# Nanobody substitutions against a muconolactone isomerase domain-containing protein

The target was a muconolactone isomerase domain-containing protein from unclassified Ignavibacteria.

Target sequence: MDMKEFMATISLPEVISEEYIERIPAQKEYIGKLVSQKKITSYALSSDKTKLWRTFSVNSKEEIRELLLEFPLYLCMDIEIDGLLFHENTKLLFPQLFFN

Starting nanobody, numbered sequentially along the chain: QVQLVESGGGVVQPGRSLRLSCAASGSISNIRIMGWYRQAPGKQRELVASIRLSTGTTNYADSVKGRFTISRDNSKNTMYLQMNSLKPEDTAVYYCYAISAGFDENGRLKRYIYWGQGTQVTVSS

Predicted structure:
Amino acid sequence: MDMKEFMATISLPEVISEEYIERIPAQKEYIGKLVSQKKITSYALSSDKTKLWRTFSVNSKEEIRELLLEFPLYLCMDIEIDGLLFHENTKLLFPQLFFN
Amino acid sequence: QVQLVESGGGVVQPGRSLRLSCAASGSISNIRIMGWYRQAPGKQRELVASIRLSTGTTNYADSVKGRFTISRDNSKNTMYLQMNSLKPEDTAVYYCYAISAGFDENGRLKRYIYWGQGTQVTVSS
């Protein structure tokens, strides 16, 4: 299966509305579902908590667009999608260096 | 590109009911949320009710919970607000709104909000 990888760059809102707060539990549940399905493969949060990067492994660009439109909070977020040539986790590449 | 037309406003006594309608036309395929805001004289526009079209999930302001019900017809281009047990504080201009959303060819999420012209609801003895 030839999966494609994408980076979603998400800018988080500066002003937190009551509507935003009410949707946080649903957002967390949906994210957990996508992680368990191995569709979200990594994430990083900026130290000032204003930006979130999530990588996706999915079948097509159309699939990640559909997934992101189902986020409970997508209307409160600025989102940019980039296709990735590759995505690597180098922590798995270095275990052998510590046991030689 | 999206036109919203409200109807059903009027003058009623406290405790009575009204039903507002909002008909959407134009480029409606990307509409994701529809709902109602209201604005009383001298106050800011506030959310009354909304519905997410993909799931049917509804949201209501605390001041109207249990009294107002948002719904859609089976064509999904007309939305209703059933307003029961009306109070004088419900007096306002009610605006239908719609939010469209989608990704452009550069992968950026674009959102647009559309407003109706408003319909007056007056609750007084």

Every structure and effect described here was computed, and none was confirmed by experiment.

## Arg111Lys

Arg111Lys, in the binder's CDR3, was predicted to improve binding, and the mutant became the working design. The starting nanobody had no reliable placement on the target, leaving no old contacts to compare. Lys111 hydrogen-bonded to the backbone of target Leu75 and Met77, lay against Leu75 and formed a salt bridge with Asp78. Its compact amine may have fitted this loop backbone better than arginine's broad guanidinium group.

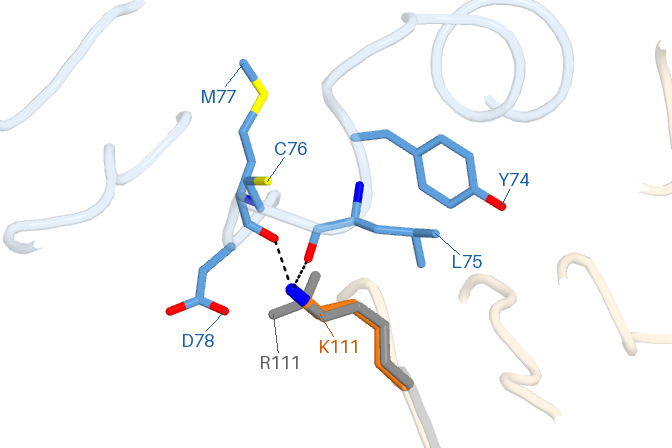
Arg111Lys beside target Tyr74 through Asp78, with the old side chain in gray, the new one in orange and target residues in blue. Here and below, any dashes link polar atoms that lie close in one sampled model; the text counts only contacts that most of the models share.

## Phe103Asn

The calculation strongly disfavored Phe103Asn in CDR3, and it was dropped. Phe103 had nestled among target Arg65, Leu68, Leu69, Ile79 and Ile81, a largely hydrophobic patch between a helix and a strand. With a small, polar asparagine there, the complex could no longer be modelled with confidence, suggesting that the ring anchored the binder.

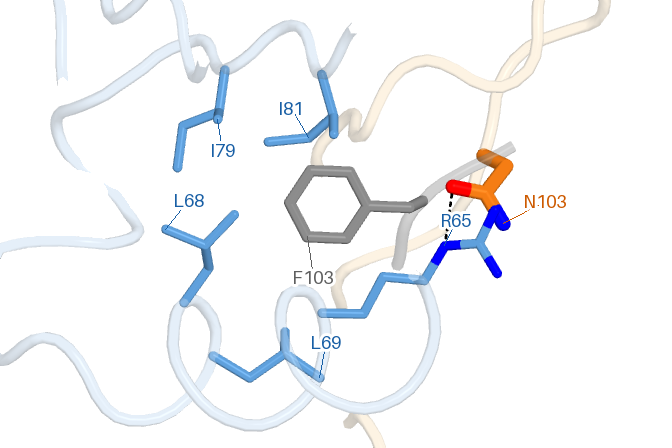
Phe103Asn with target Arg65, Leu68, Leu69, Ile79 and Ile81.

## Ile99Thr and Gly107Asp

The CDR3 pair Ile99Thr and Gly107Asp left predicted binding essentially unchanged and was not kept. Ile99 had only grazed target Leu75, whereas threonine rested on it and hydrogen-bonded to Tyr74. Asp107 preserved glycine's backbone hydrogen bond with target Ile81 and added salt bridges to Lys61 and Arg65. Binder Arg32 also paired with target Glu66 and Glu70. Why these additions brought no benefit was unclear.

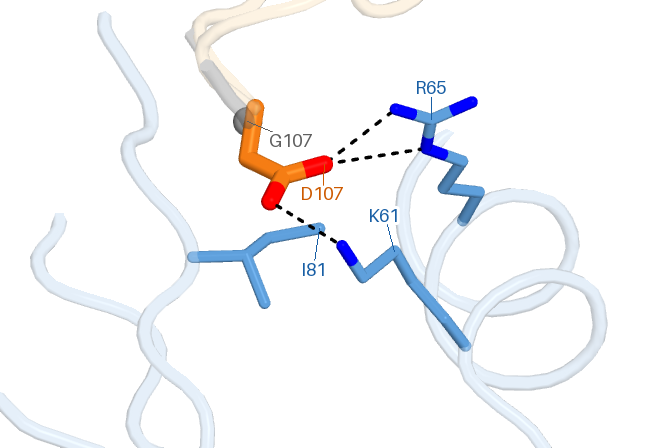
Gly107Asp with target Lys61, Arg65 and Ile81.

## Ile33Phe, Ser100Ala and Gly107Asp

Together, Ile33Phe, Ser100Ala and Gly107Asp were predicted to strengthen binding, and all three entered the working design. In CDR1, Phe33 reached target Tyr74 as well as the Leu75 that isoleucine had covered. Asp107 again bridged to target Lys61 and Arg65, while position 100 made no lasting contact either way. Binder Arg52 lost an unfavorable approach to target Arg23, settled against Tyr74 and hydrogen-bonded to the backbone of Leu69 and Phe71. The gain could not be assigned to any one substitution.

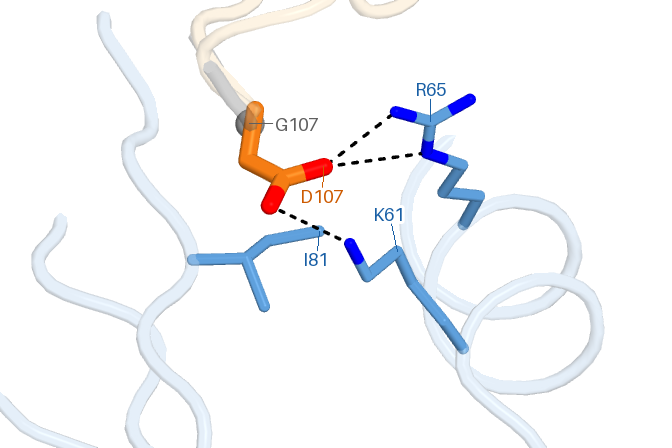
Gly107Asp, from the triple mutant, with target Lys61, Arg65 and Ile81.

## Ser54Arg and Asn59Glu

Combining Ser54Arg and Asn59Glu in CDR2 was predicted to impair binding severely, so the working design stood. Arg54 replaced serine's hydrogen bond to target Glu70 with salt bridges to Glu66 and Glu70. Glu59 paired with target Arg23, where asparagine had made no stable contact. Binder Arg52 came away from target Tyr74, but the contacts, full of complementary charges, hardly explained so large a loss.

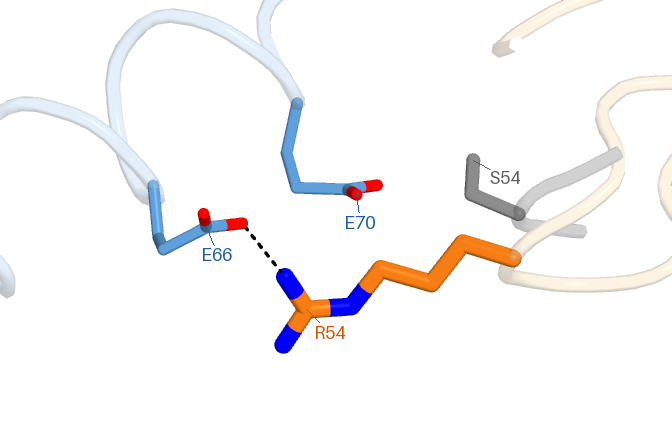
Ser54Arg with target Glu66 and Glu70.

## Ile28Leu and Asn59Glu

Ile28Leu with Asn59Glu made no appreciable difference to predicted binding and was set aside. Neither residue at CDR1 position 28 engaged the target consistently. Glu59 formed its salt bridge with target Arg23 but also sat near the like-charged Glu19, and binder Lys111 lost its bridge to target Asp78. These effects may have cancelled.

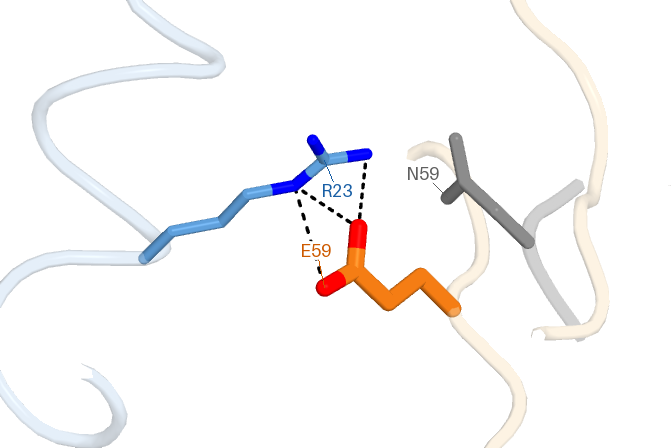
Asn59Glu with target Arg23.

## Arg108Trp and Leu109Val

Arg108Trp and Leu109Val, neighbors in CDR3, were predicted to diminish binding sharply and were discarded. Both original residues had gripped the target's strand: Arg108 through a salt bridge with Glu80, and Leu109 through packing and a backbone hydrogen bond with Ile79. The mutant had no dependable binding position. The lost charge, the shorter branched side chain or both could have been responsible.

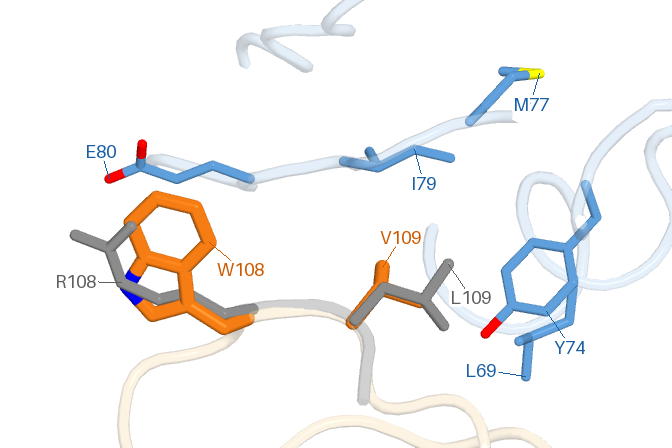
Arg108Trp and Leu109Val with target Leu69, Tyr74, Met77, Ile79 and Glu80.

## Ser54Arg and Ile99Asn

Ser54Arg paired with Ile99Asn was disfavored by the calculation and not adopted. Arg54 exchanged serine's hydrogen bond to target Glu70 for a salt bridge, and Asn99 simply lay against Leu75 as isoleucine had. Binder Arg52 lost its hold on target Tyr74 and the Phe71 backbone. Both Arg54 mutants so far had disturbed Arg52, hinting that the neighboring arginines interfered with each other in this background.

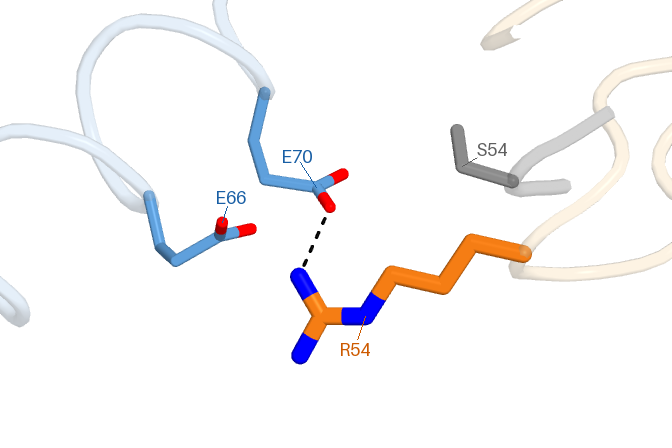
Ser54Arg, from the mutant with Ile99Asn, beside target Glu66 and Glu70.

## Asn59Glu

On its own, Asn59Glu was about neutral for predicted binding and was not retained. Where asparagine had been idle, glutamate again combined attraction to target Arg23 with proximity to Glu19, plausibly an even trade. This pointed to Ser54Arg, alone or in combination, as the cause of their earlier joint loss.

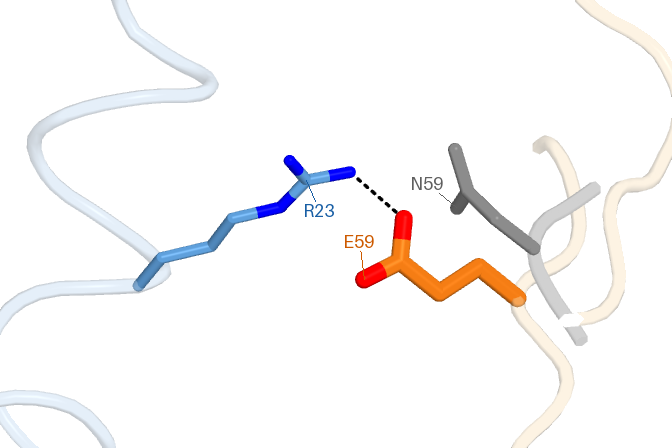
The single substitution Asn59Glu with target Arg23.

## Ile99Asn and Ile113Asp

Ile99Asn with Ile113Asp was predicted to boost binding, and both CDR3 substitutions joined the working design. This time Asn99 hydrogen-bonded to target Tyr74 and packed against both Tyr74 and Leu75, where isoleucine had met only Leu75. Position 113 had no persistent contact before or after. Binder Lys111 gave up its bridge to target Asp78 and gained packing on Tyr74, and binder Arg32 met target Leu69.

A closer fit around Tyr74 may have helped. The hydrogen bond alone was a weak explanation, since Thr99 had made one without a net gain, and an indirect role for Asp113 remained possible.

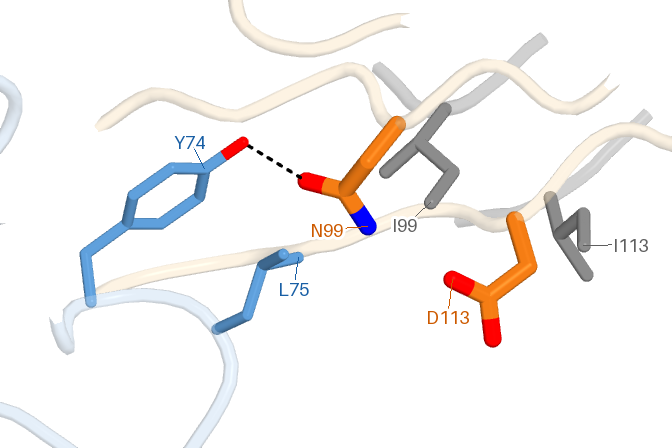
Ile99Asn and Ile113Asp with target Tyr74 and Leu75.

## Phe33Ile, Asn99Leu and Asp107Gly

The combination of Phe33Ile, Asn99Leu and Asp107Gly was predicted to weaken binding greatly and was rejected. Ile33 and Leu99 still touched target Leu75, but position 99 lost Tyr74. Gly107 kept only the backbone bond with target Ile81, forfeiting the bridges to Lys61 and Arg65. Binder Arg52 left the backbone of target Leu69 and Phe71 and again approached Arg23. These losses could not be weighed separately.

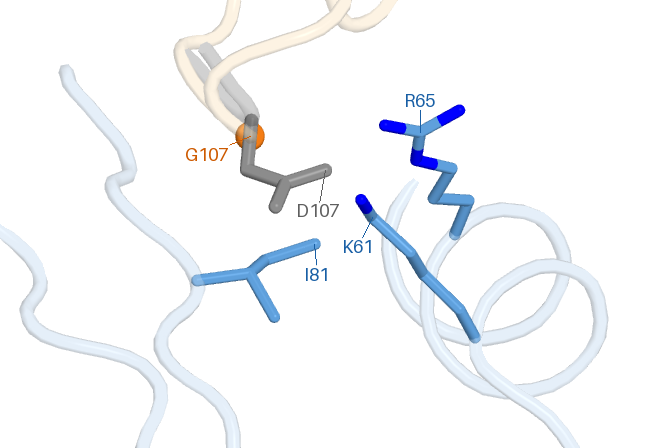
Asp107Gly with target Lys61, Arg65 and Ile81.

## Phe103Ile

Phe103Ile was predicted to impair binding markedly, so phenylalanine stayed. Isoleucine still reached target Arg65 and Ile81 but fell short of Leu68, Leu69 and Ile79. Hydrophobicity alone was apparently insufficient, and the patch seemed to need the ring's length and flat surface.

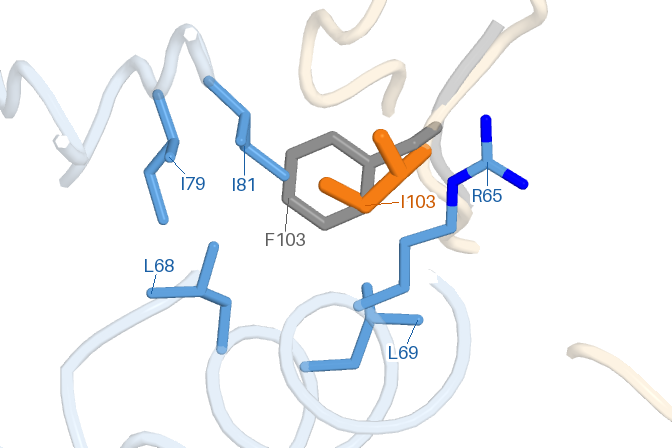
Phe103Ile with target Arg65, Leu68, Leu69, Ile79 and Ile81.

## Asn59Glu with Asn99 and Asp113 in place

Tried on the updated working design, Asn59Glu was favored by the calculation and carried forward. Asparagine had only brushed target Glu22. Glutamate packed against target Arg23 and formed the salt bridge, now without a close approach to Glu19. Escaping that repulsion may explain why a previously neutral substitution helped.

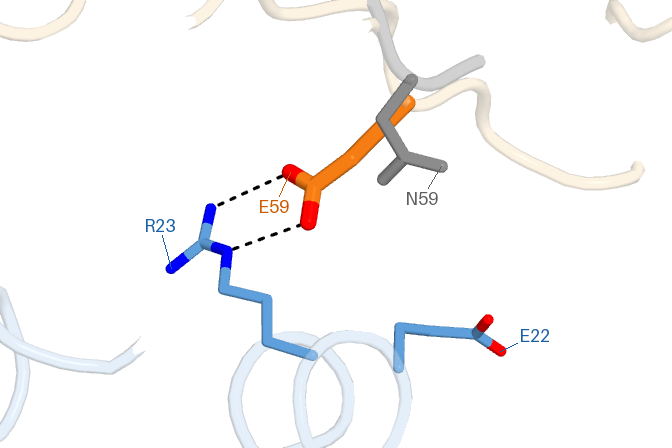
Asn59Glu with target Glu22 and Arg23.

## Ile31Val

Predicted binding barely moved with Ile31Val in CDR1, and isoleucine was kept. Neither side chain had a regular partner on the target. The adjacent binder Arg32 lost its packing on target Tyr74, at no evident cost.

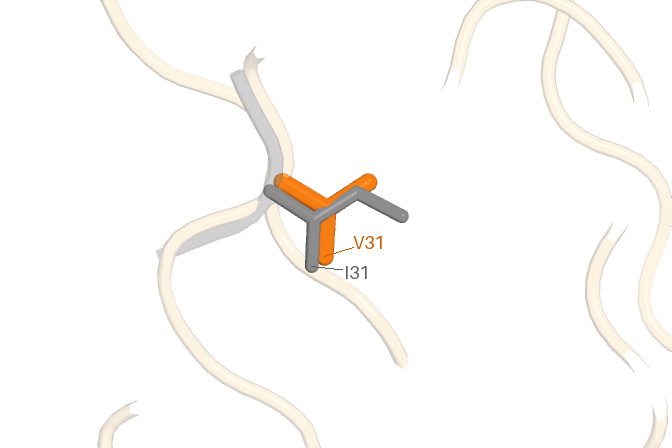
Ile31Val, with no target residue near enough to be drawn.

## Asp107His

The calculation heavily disfavored Asp107His, and aspartate remained. Histidine only skimmed target Lys61 and Gly83, losing the bridges to Lys61 and Arg65 and the backbone bond with Ile81. The binder shifted, taking its Arg32 away from target Glu66 and Glu70 and toward the like-charged Arg65. Since even glycine had kept the backbone bond, histidine's bulk probably mattered along with the missing negative charge.

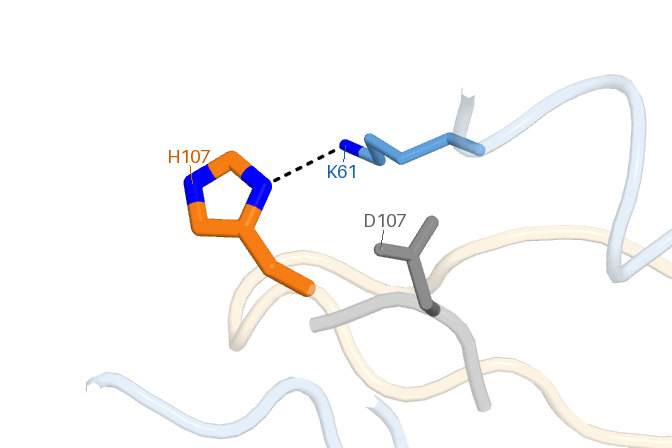
Asp107His with target Lys61, the old binder overlaid on the new pose.

## Phe33Ile and Glu59Asn

Reverting two positions with Phe33Ile and Glu59Asn was predicted to diminish binding, and the working design was unchanged. Ile33 touched target Tyr74 and Leu75 but lacked the ring's contact with Arg23, and Asn59 only brushed Glu22 and Arg23 in place of the salt bridge. Binder Arg32 also lost its bridge to target Glu70. Removing Glu59 undid a predicted gain by itself, so the share of Phe33 stayed uncertain.

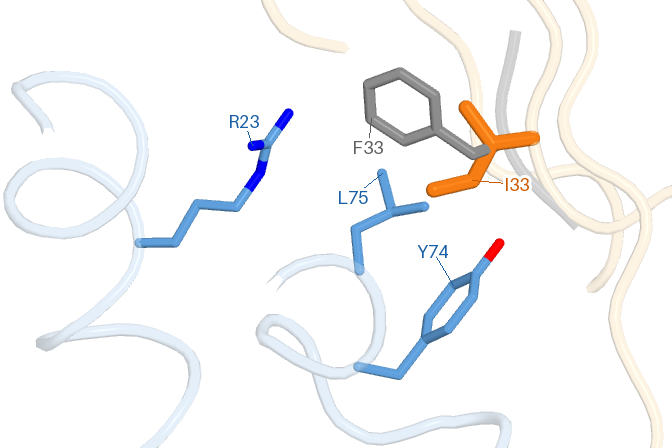
Phe33Ile with target Arg23, Tyr74 and Leu75.

## Ser50Lys and Phe103Tyr

Ser50Lys with Phe103Tyr was predicted to weaken binding substantially, and neither was kept. In CDR2, serine had scarcely met target Arg23, whereas lysine brought a positive charge beside it while packing on Leu75. Tyr103 abandoned the hydrophobic patch, lying against target Lys61 and hydrogen-bonding to its backbone. The binder moved, and its Arg32 lost target Glu66 and Glu70. Charge repulsion and a hydroxyl ill suited to the patch were both plausible causes.

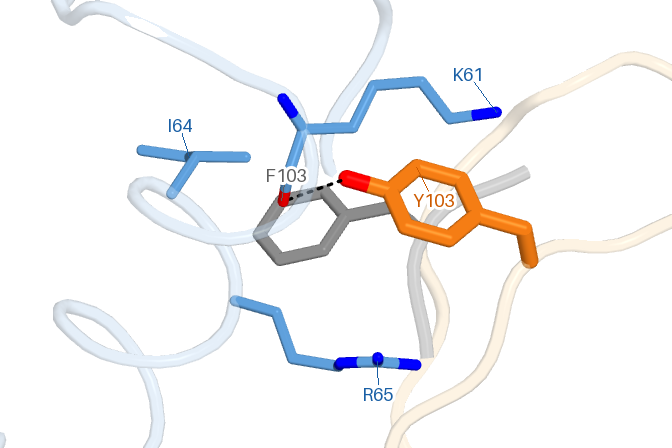
Phe103Tyr with target Lys61, Ile64 and Arg65, the old binder overlaid on the new pose.

## Ser54Arg and Thr57Ala

The CDR2 pair Ser54Arg and Thr57Ala was predicted to improve binding and was taken into the working design. Arg54 lay against target Glu70 in place of serine's hydrogen bond, with no salt bridge, and position 57 stayed without a stable contact. Binder Arg52 gained a hydrogen bond to the backbone of target Pro72, and framework Tyr37 packed on target Glu19. Given the earlier losses with Arg54, the benefit may have depended on Ala57 or on substitutions adopted in between.

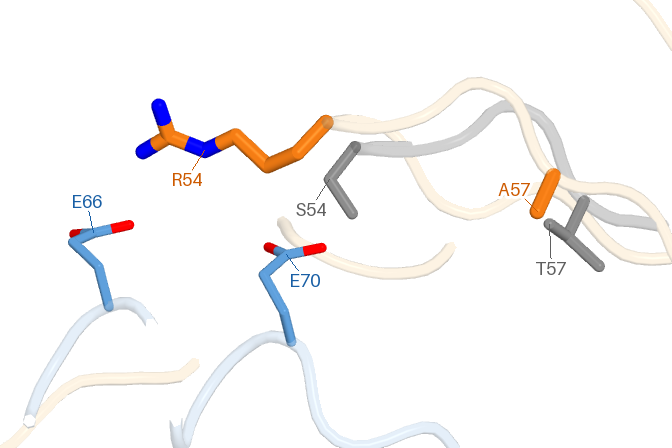
Ser54Arg and Thr57Ala with target Glu66 and Glu70.

## Leu109Phe

Leu109Phe was predicted to diminish binding steeply and was not adopted. Leucine had held target Ile79 by side chain and backbone. Phe109 instead lay on target Arg65, Leu68 and Ile81, part of the patch used by binder Phe103, and its backbone bond moved to Ile81. Binder Asp107 lost its hold on target Ile81, and binder Arg108 its packing on Glu80. The larger ring seemed to have pulled CDR3 out of register with the strand.

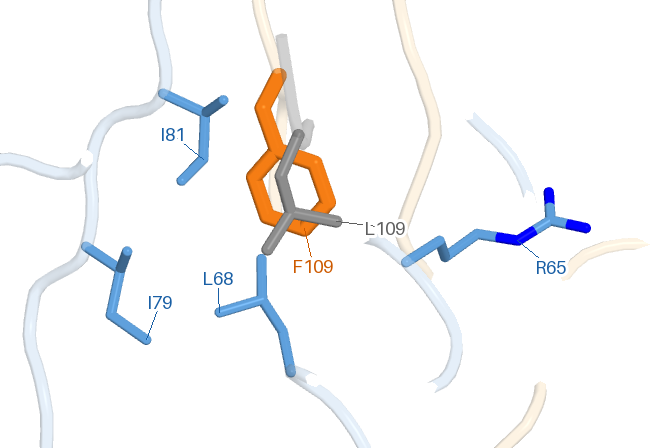
Leu109Phe with target Arg65, Leu68, Ile79 and Ile81, the old binder overlaid on the new pose.

## The final design

The best design overall was the Ser54Arg and Thr57Ala mutant, which also carried Ile33Phe, Asn59Glu, Ile99Asn, Ser100Ala, Gly107Asp, Arg111Lys and Ile113Asp. Its interface was modelled with confidence, and it was predicted to bind far better than the starting nanobody.

Final sequence: QVQLVESGGGVVQPGRSLRLSCAASGSISNIRFMGWYRQAPGKQRELVASIRLRTGATEYADSVKGRFTISRDNSKNTMYLQMNSLKPEDTAVYYCYANAAGFDENDRLKKYDYWGQGTQVTVSS

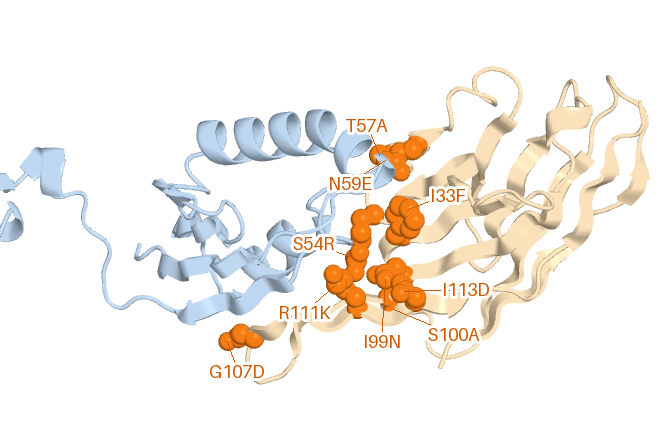
The final complex, with the target in pale blue, the binder in pale orange and side chains that differ from the start as orange spheres.

## What the target wants from a binder

The predictions favored an interface carried by CDR3. Binder position 103 needed phenylalanine to span target Arg65, Leu68, Leu69, Ile79 and Ile81. Binder residues 107 to 109 followed the target's strand, with a small acid at 107 for Lys61 and Arg65, arginine at 108 for Glu80, and leucine at 109 for Ile79. Lysine at binder position 111 suited the backbone of the target's Tyr74 to Met77 loop.

Around target Tyr74 and Leu75, the calculation favored designs with an aromatic binder residue at 33 and a small polar one at 99, though neither was tested alone. On the target's helices, binder Arg32 complemented Glu66 and Glu70, and binder Glu59 helped when it reached Arg23 while clearing Glu19. Arginine at binder position 54 was favored only alongside Ala57 in a later background.

The predictions argued against smaller or more polar residues at binder position 103, bulky rings at 107 or 109 and, less firmly, positive charge near target Arg23. Added salt bridges did not reliably improve predicted binding, whereas every mutant that broke the backbone pairing with target Ile79 or Ile81 was strongly disfavored.